A helical minibinder for a LytTR family transcriptional regulator

The starting design was a 73-residue minibinder that laid two helices against a LytTR family transcriptional regulator from Oscillospiraceae, or possibly one domain of it. No experiment was performed, and all structures and effects on binding were computed.

Target sequence: MDQLRIGFCSGECLTASAVADALDRVLEKHSYSSARGDGLVEALRAAIETYLRPFHHQRAVKRVVVSTQKELISVPVITIRYFESSGHQQLMYLEDRQEPVPISSKMQKLETELASEGFLRIHQGYLVNGFFVDRIGSGAVLMTGGERLPVSRSKRPALKSRCLALRREYGDILL

Starting binder: EVEQYIEFSRLLIRILERHERVLERRLEAYRRSGEGYESEEEAERDRRRLRQVRWYLRILRFMLEILEEIAAQ

The binder's first helix ran from target Leu14 and Tyr51 past Ile78 and Phe132 to Thr144. Its second helix reached from target Asp134 and Ile173 across a largely hydrophobic helical surface that included Ala22, Val26 and Leu44. Each step altered the binder and was compared with the baseline, the best design up to that point.

Step 1. Owing to Leu60Arg, the complex was predicted to strengthen greatly. Leu60, in the second helix, had rested against target Tyr51, whereas arginine donated a hydrogen bond to the backbone of target Ile173. A long polar side chain apparently suited a position within reach of this loop. The variant became the baseline.

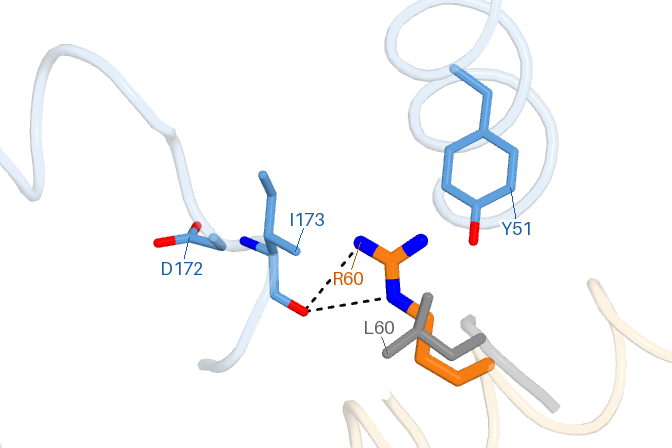
Leu60Arg, with the old side chain in gray, the new one in orange and target Tyr51, Asp172 and Ile173 in blue. Dashes in these pictures mark polar contacts in a single prediction; the text follows the consensus of the predictions, so the two can differ.

Step 2. The Ser9Ala/Leu11Phe/Ile15Tyr variant was predicted to bind more tightly than the baseline. Phe11 kept the leucine's contacts and added target Phe131 and Phe132, while Tyr15 lay against both rings and hydrogen-bonded to the Phe131 backbone. Ala9 bonded to target Tyr51 through its own backbone. Fuller aromatic packing by the first helix plausibly helped, although no substitution was isolated. All three were carried forward.

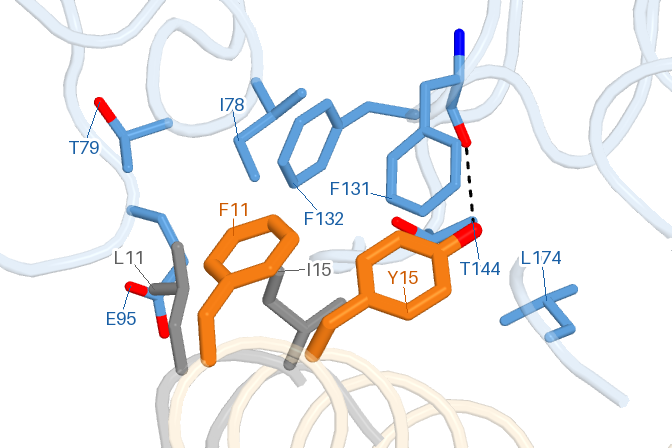
Ile15Tyr and Leu11Phe beside target Ile78, Phe131, Phe132 and Thr144.

Step 3. With Tyr5Met/Ala9Ser/Leu16Glu/Arg18Met, the binder was expected to be a looser partner. Met5 lost the tyrosine's packing on target Leu52 and its backbone hydrogen bond to Tyr51. Ser9 only grazed Tyr51, and Glu16 all but gave up the leucine's contact with target Leu174. These losses seemingly outweighed new packing by Met18 on target Phe132 and Thr144, and the baseline stood.

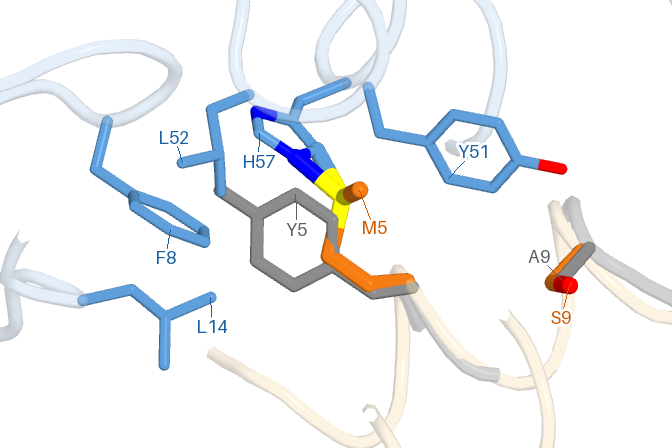
Tyr5Met and Ala9Ser near target Leu14, Tyr51, Leu52 and His57.

Step 4. Predicted binding by the Ile66Phe variant resembled that of the baseline. In the second helix, the ring retained target Ala22 and Ile48 but exchanged Leu23 and Val26 for Val19. The extra bulk appeared to redistribute hydrophobic contact without improving it, and the substitution was not kept.

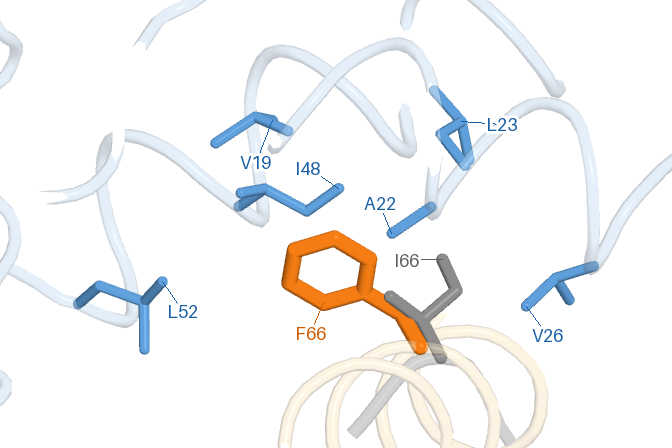
Ile66Phe among target Val19, Ala22, Leu23, Val26 and Ile48.

Step 5. Trp55Tyr/Glu65Arg likely left complex formation about the same in the model. Trp55 had covered target Gly39 and Leu40, whereas the smaller tyrosine merely brushed Ala43. Arg65 stayed on target Val26 and replaced the glutamate's hydrogen bond to His30 with one to Tyr32. Either both sites were tolerant or the effects cancelled, and the baseline was retained.

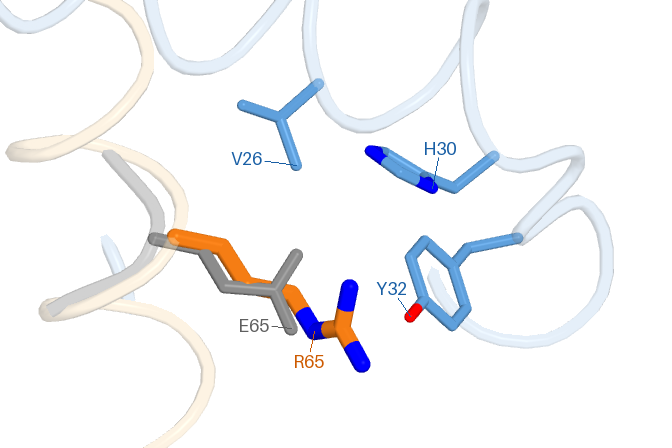
Glu65Arg beside target Val26, His30 and Tyr32.

Step 6. For Arg49Lys/Tyr56Asn, the model expected binding to rise. Lys49 formed a salt bridge and a hydrogen bond with target Asp134, both of which Arg49 had lacked in the baseline. Tyr56 had packed against target Leu174 and Leu175; asparagine kept the Leu175 contact and hydrogen-bonded to the backbone of Ile173 and Leu174. As in step 1, a polar group seemed to suit this loop, though the credit could not be divided. The pair entered the baseline.

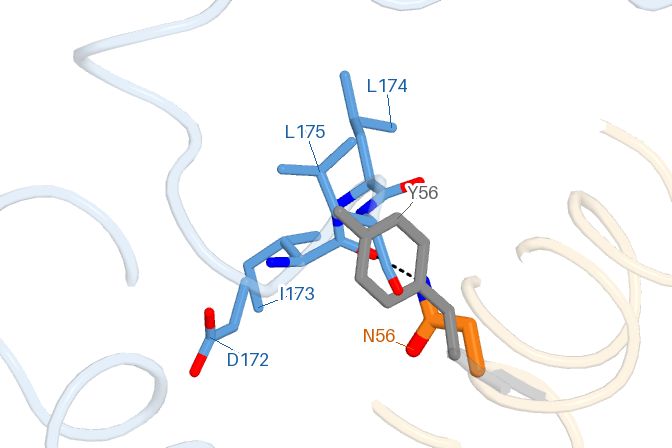
Tyr56Asn alongside target Asp172, Ile173, Leu174 and Leu175.

Step 7. With Glu69Phe/Ile70Val, the modelled complex remained about as stable as before. Near the end of the second helix, Phe69 touched target Ala22 and Arg25, as glutamate had. The shorter Val70 kept target Leu14 but lost Ala18, Val19 and Ala22. This end of the interface appeared fairly forgiving, but neither substitution was adopted.

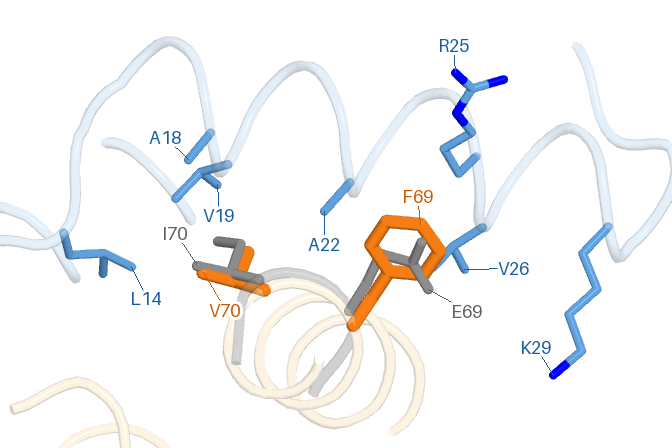
Ile70Val and Glu69Phe facing target Leu14, Val19, Ala22 and Arg25.

Step 8. The Phe11Tyr/Lys49Arg/Glu69Arg variant was predicted to bind far more weakly than the baseline. Tyr11 touched target Ile78 and Thr79 but lost Glu95, Phe131 and Phe132, suggesting that its hydroxyl was poorly accommodated. Arg49 kept the salt bridge to target Asp134 but lost the backbone hydrogen bond and approached Arg135. Arg69 placed another positive charge beside target Arg25. Any of these could have contributed, and all were discarded.

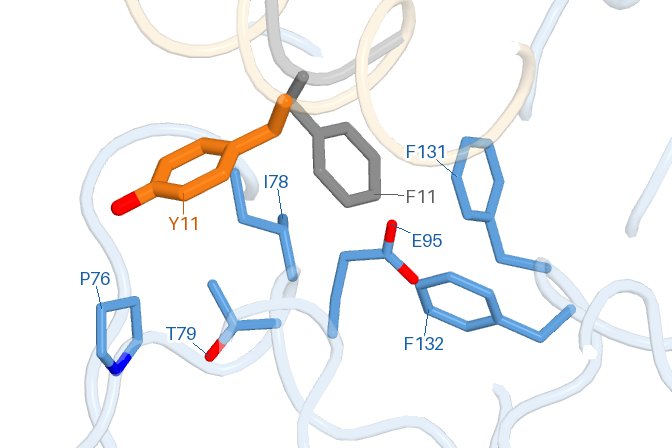
Phe11Tyr near target Ile78, Thr79, Glu95, Phe131 and Phe132.

Step 9. Arg14Lys/Ile66Asp/Glu69Ile was expected to make the binder a much looser partner, and the model could not place it reliably. Arg14 had formed a salt bridge with target Glu95, Glu69 had touched Ala22 and Arg25, and Ile66 had lain on Ala22, Leu23 and Val26. Burying a charged aspartate on that nonpolar patch would be costly, but without a dependable structure this remained conjecture. The baseline was unchanged.

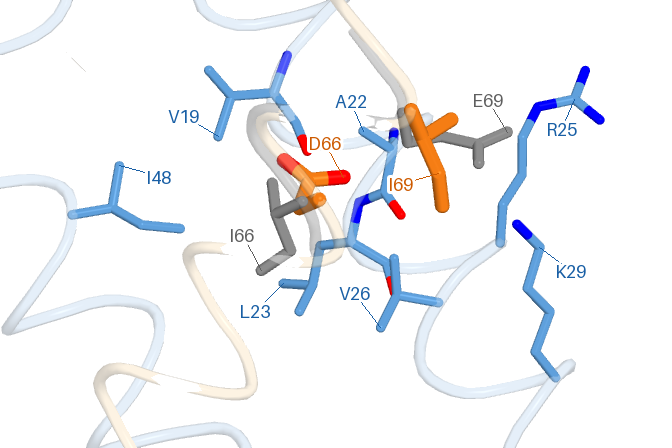
Ile66Asp and Glu69Ile, laid onto the earlier design's pose, with target Ala22, Leu23, Arg25 and Val26.

Step 10. Predicted binding by the Glu1Lys/Phe11Tyr/Arg60Ala variant trailed that of the baseline by a wide margin. Lys1 gained a contact with target His57, but Tyr11 again lost Glu95, Phe131 and Phe132. Ala60 could not reproduce the arginine's hydrogen bond to the target Asp172 backbone or its packing on Ile173. Both losses agreed with earlier steps, although their shares were unknown. The variant was set aside.

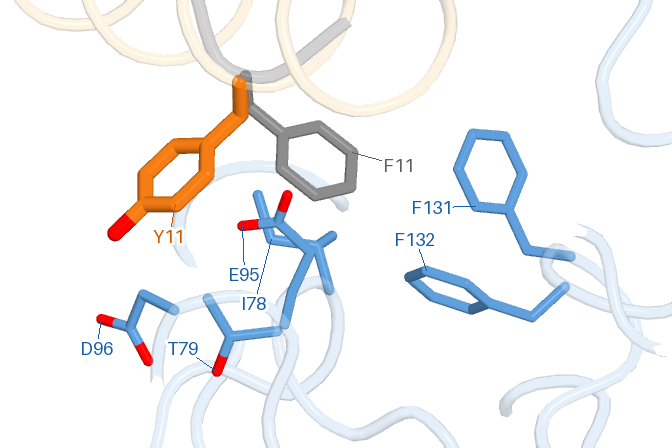
Phe11Tyr with target Ile78, Thr79, Glu95, Phe131 and Phe132.

Step 11. Val2Phe/Arg18Tyr/Met63Trp/Glu69Leu strongly disfavored complex formation in the model. Phe2 and Leu69 kept their predecessors' contacts, and Tyr18 traded a hydrogen bond to the target Glu95 backbone for one to Arg81. Trp63 retained target Ile48 and Tyr51 but lost Ala47. The indole may have been too bulky for the site, though the contacts alone did not explain so large a fall. Nothing was carried forward.

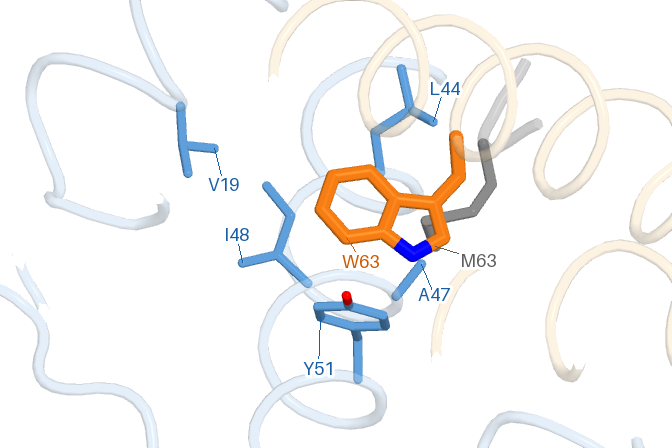
Met63Trp against target Ala47, Ile48 and Tyr51.

Step 12. For Arg18Glu/Ala29Glu/Met63Ile/Ile66Ala, the model expected binding to increase. Glu18 gave up the hydrogen bond to target Glu95 but removed a positive charge from beside Arg81, while Glu29 made no lasting contact. Ile63 and Ala66 lost target Ile48 and Val26, respectively, and binder Tyr5 and Phe8 gained target Phe55. Reduced repulsion and a slight reseating of the helices were plausible causes, neither tested alone. All four substitutions joined the baseline.

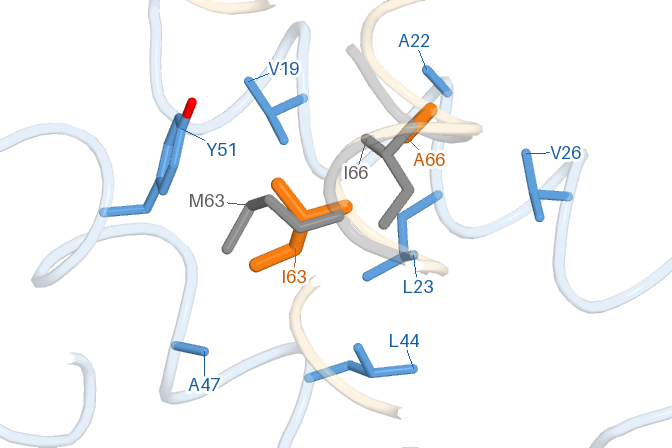
Ile66Ala and Met63Ile facing target Ala22, Leu23, Val26, Ala47 and Tyr51.

Step 13. Owing to Leu12Phe/Arg45Leu/Ile59Phe/Glu69Arg, the complex was predicted to weaken sharply. Phe12 lost target Tyr51 and Ile173, and Phe59 left Ala43 and Leu44 for Tyr51, from which binder Tyr5, Phe8 and Ala9 lost contacts. The new rings may therefore have crowded this central tyrosine. Arg69 forfeited a salt bridge with target Arg25, and Leu45 removed a like charge near Arg135 without gaining steady contact. The baseline stood.

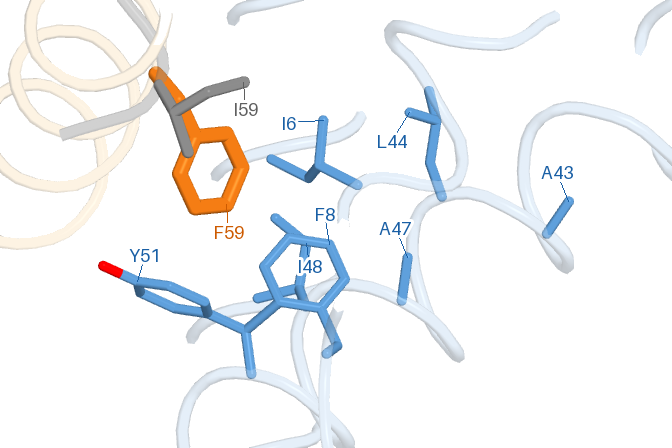
Ile59Phe among target Ala43, Leu44, Ala47 and Tyr51.

Step 14. The Leu67Tyr variant and the baseline were predicted to bind about equally. Leu67 had touched target Tyr51, whereas tyrosine reached Leu14 and Val19. Binder Tyr5 meanwhile lost target Tyr51 and Phe55 and gained His57. Gains and losses apparently balanced, and leucine was retained.

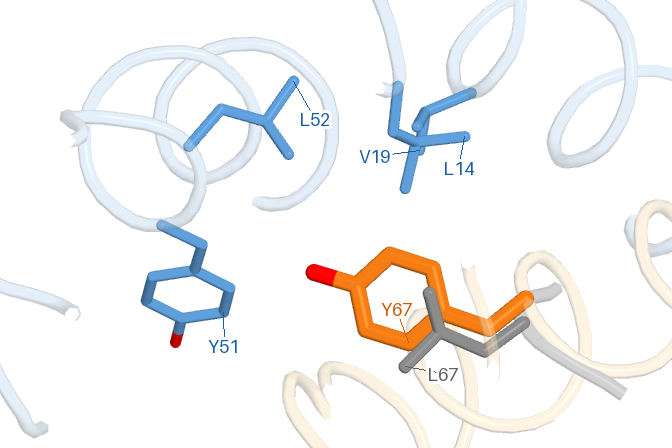
Leu67Tyr near target Leu14, Val19, Tyr51 and Leu52.

Step 15. With Leu12Lys/Val22Arg/Phe62Trp/Gln73Ile, the binder was expected to be a far looser partner. Lys12 gained a salt bridge with target Asp172 but, like Phe12, lost Tyr51 and Ile173. Arg22 hydrogen-bonded to the target Thr144 backbone and lost Gly146. Trp62 touched the same residues as phenylalanine, and Ile73 scarcely reached target Arg25. The new polar bonds seemingly failed to repay the lost packing, and the variant was not kept.

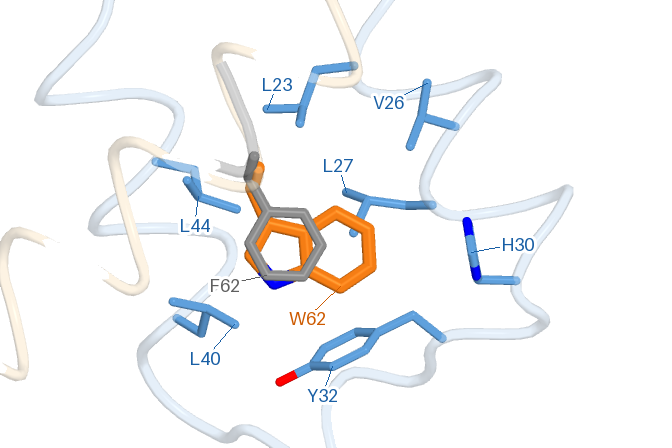
Phe62Trp among target Val26, Leu27, His30, Tyr32, Leu40 and Leu44.

The best design was that of step 12, which also carried the substitutions of steps 1, 2 and 6. Its interface was modelled with confidence, and it was predicted to bind far better than the starting design.

Final binder: EVEQYIEFARFLIRYLEEHERVLERRLEEYRRSGEGYESEEEAERDRRKLRQVRWNLRIRRFILEALEEIAAQ

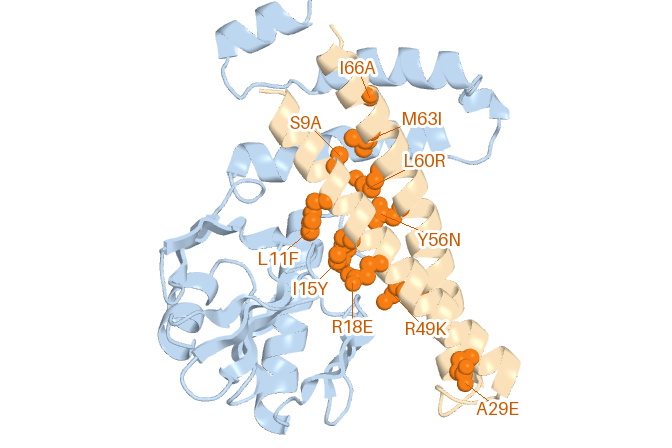
The final complex, with the target in pale blue, the binder in pale orange and side chains differing from the start as orange spheres.

Overall, the predictions favored a nonpolar core bordered by specific polar bonds. On the first helix, binder Tyr5, Phe8, Ala9 and Leu12 gathered around target Tyr51, while Phe11 and Tyr15 covered target Phe131 and Phe132. On the second, moderately sized Ile59 and Ile63 and aromatic Phe62 met the target's hydrophobic helices, and position 66 accepted nonpolar side chains from alanine to phenylalanine. The clearest preference, established by a single substitution, was for arginine at position 60, reaching target Asp172 and Ile173. Asn56 on the same loop, Lys49 beside target Asp134 and Glu18 in place of arginine were favored as parts of combinations.

The predictions argued against tyrosine at position 11, aromatic or charged replacements for Leu12, large rings at 59 and 63, aspartate at 66, and arginine at 69 opposite target Arg25. Each of these appeared only alongside other substitutions, so the individual cautions remained inferences.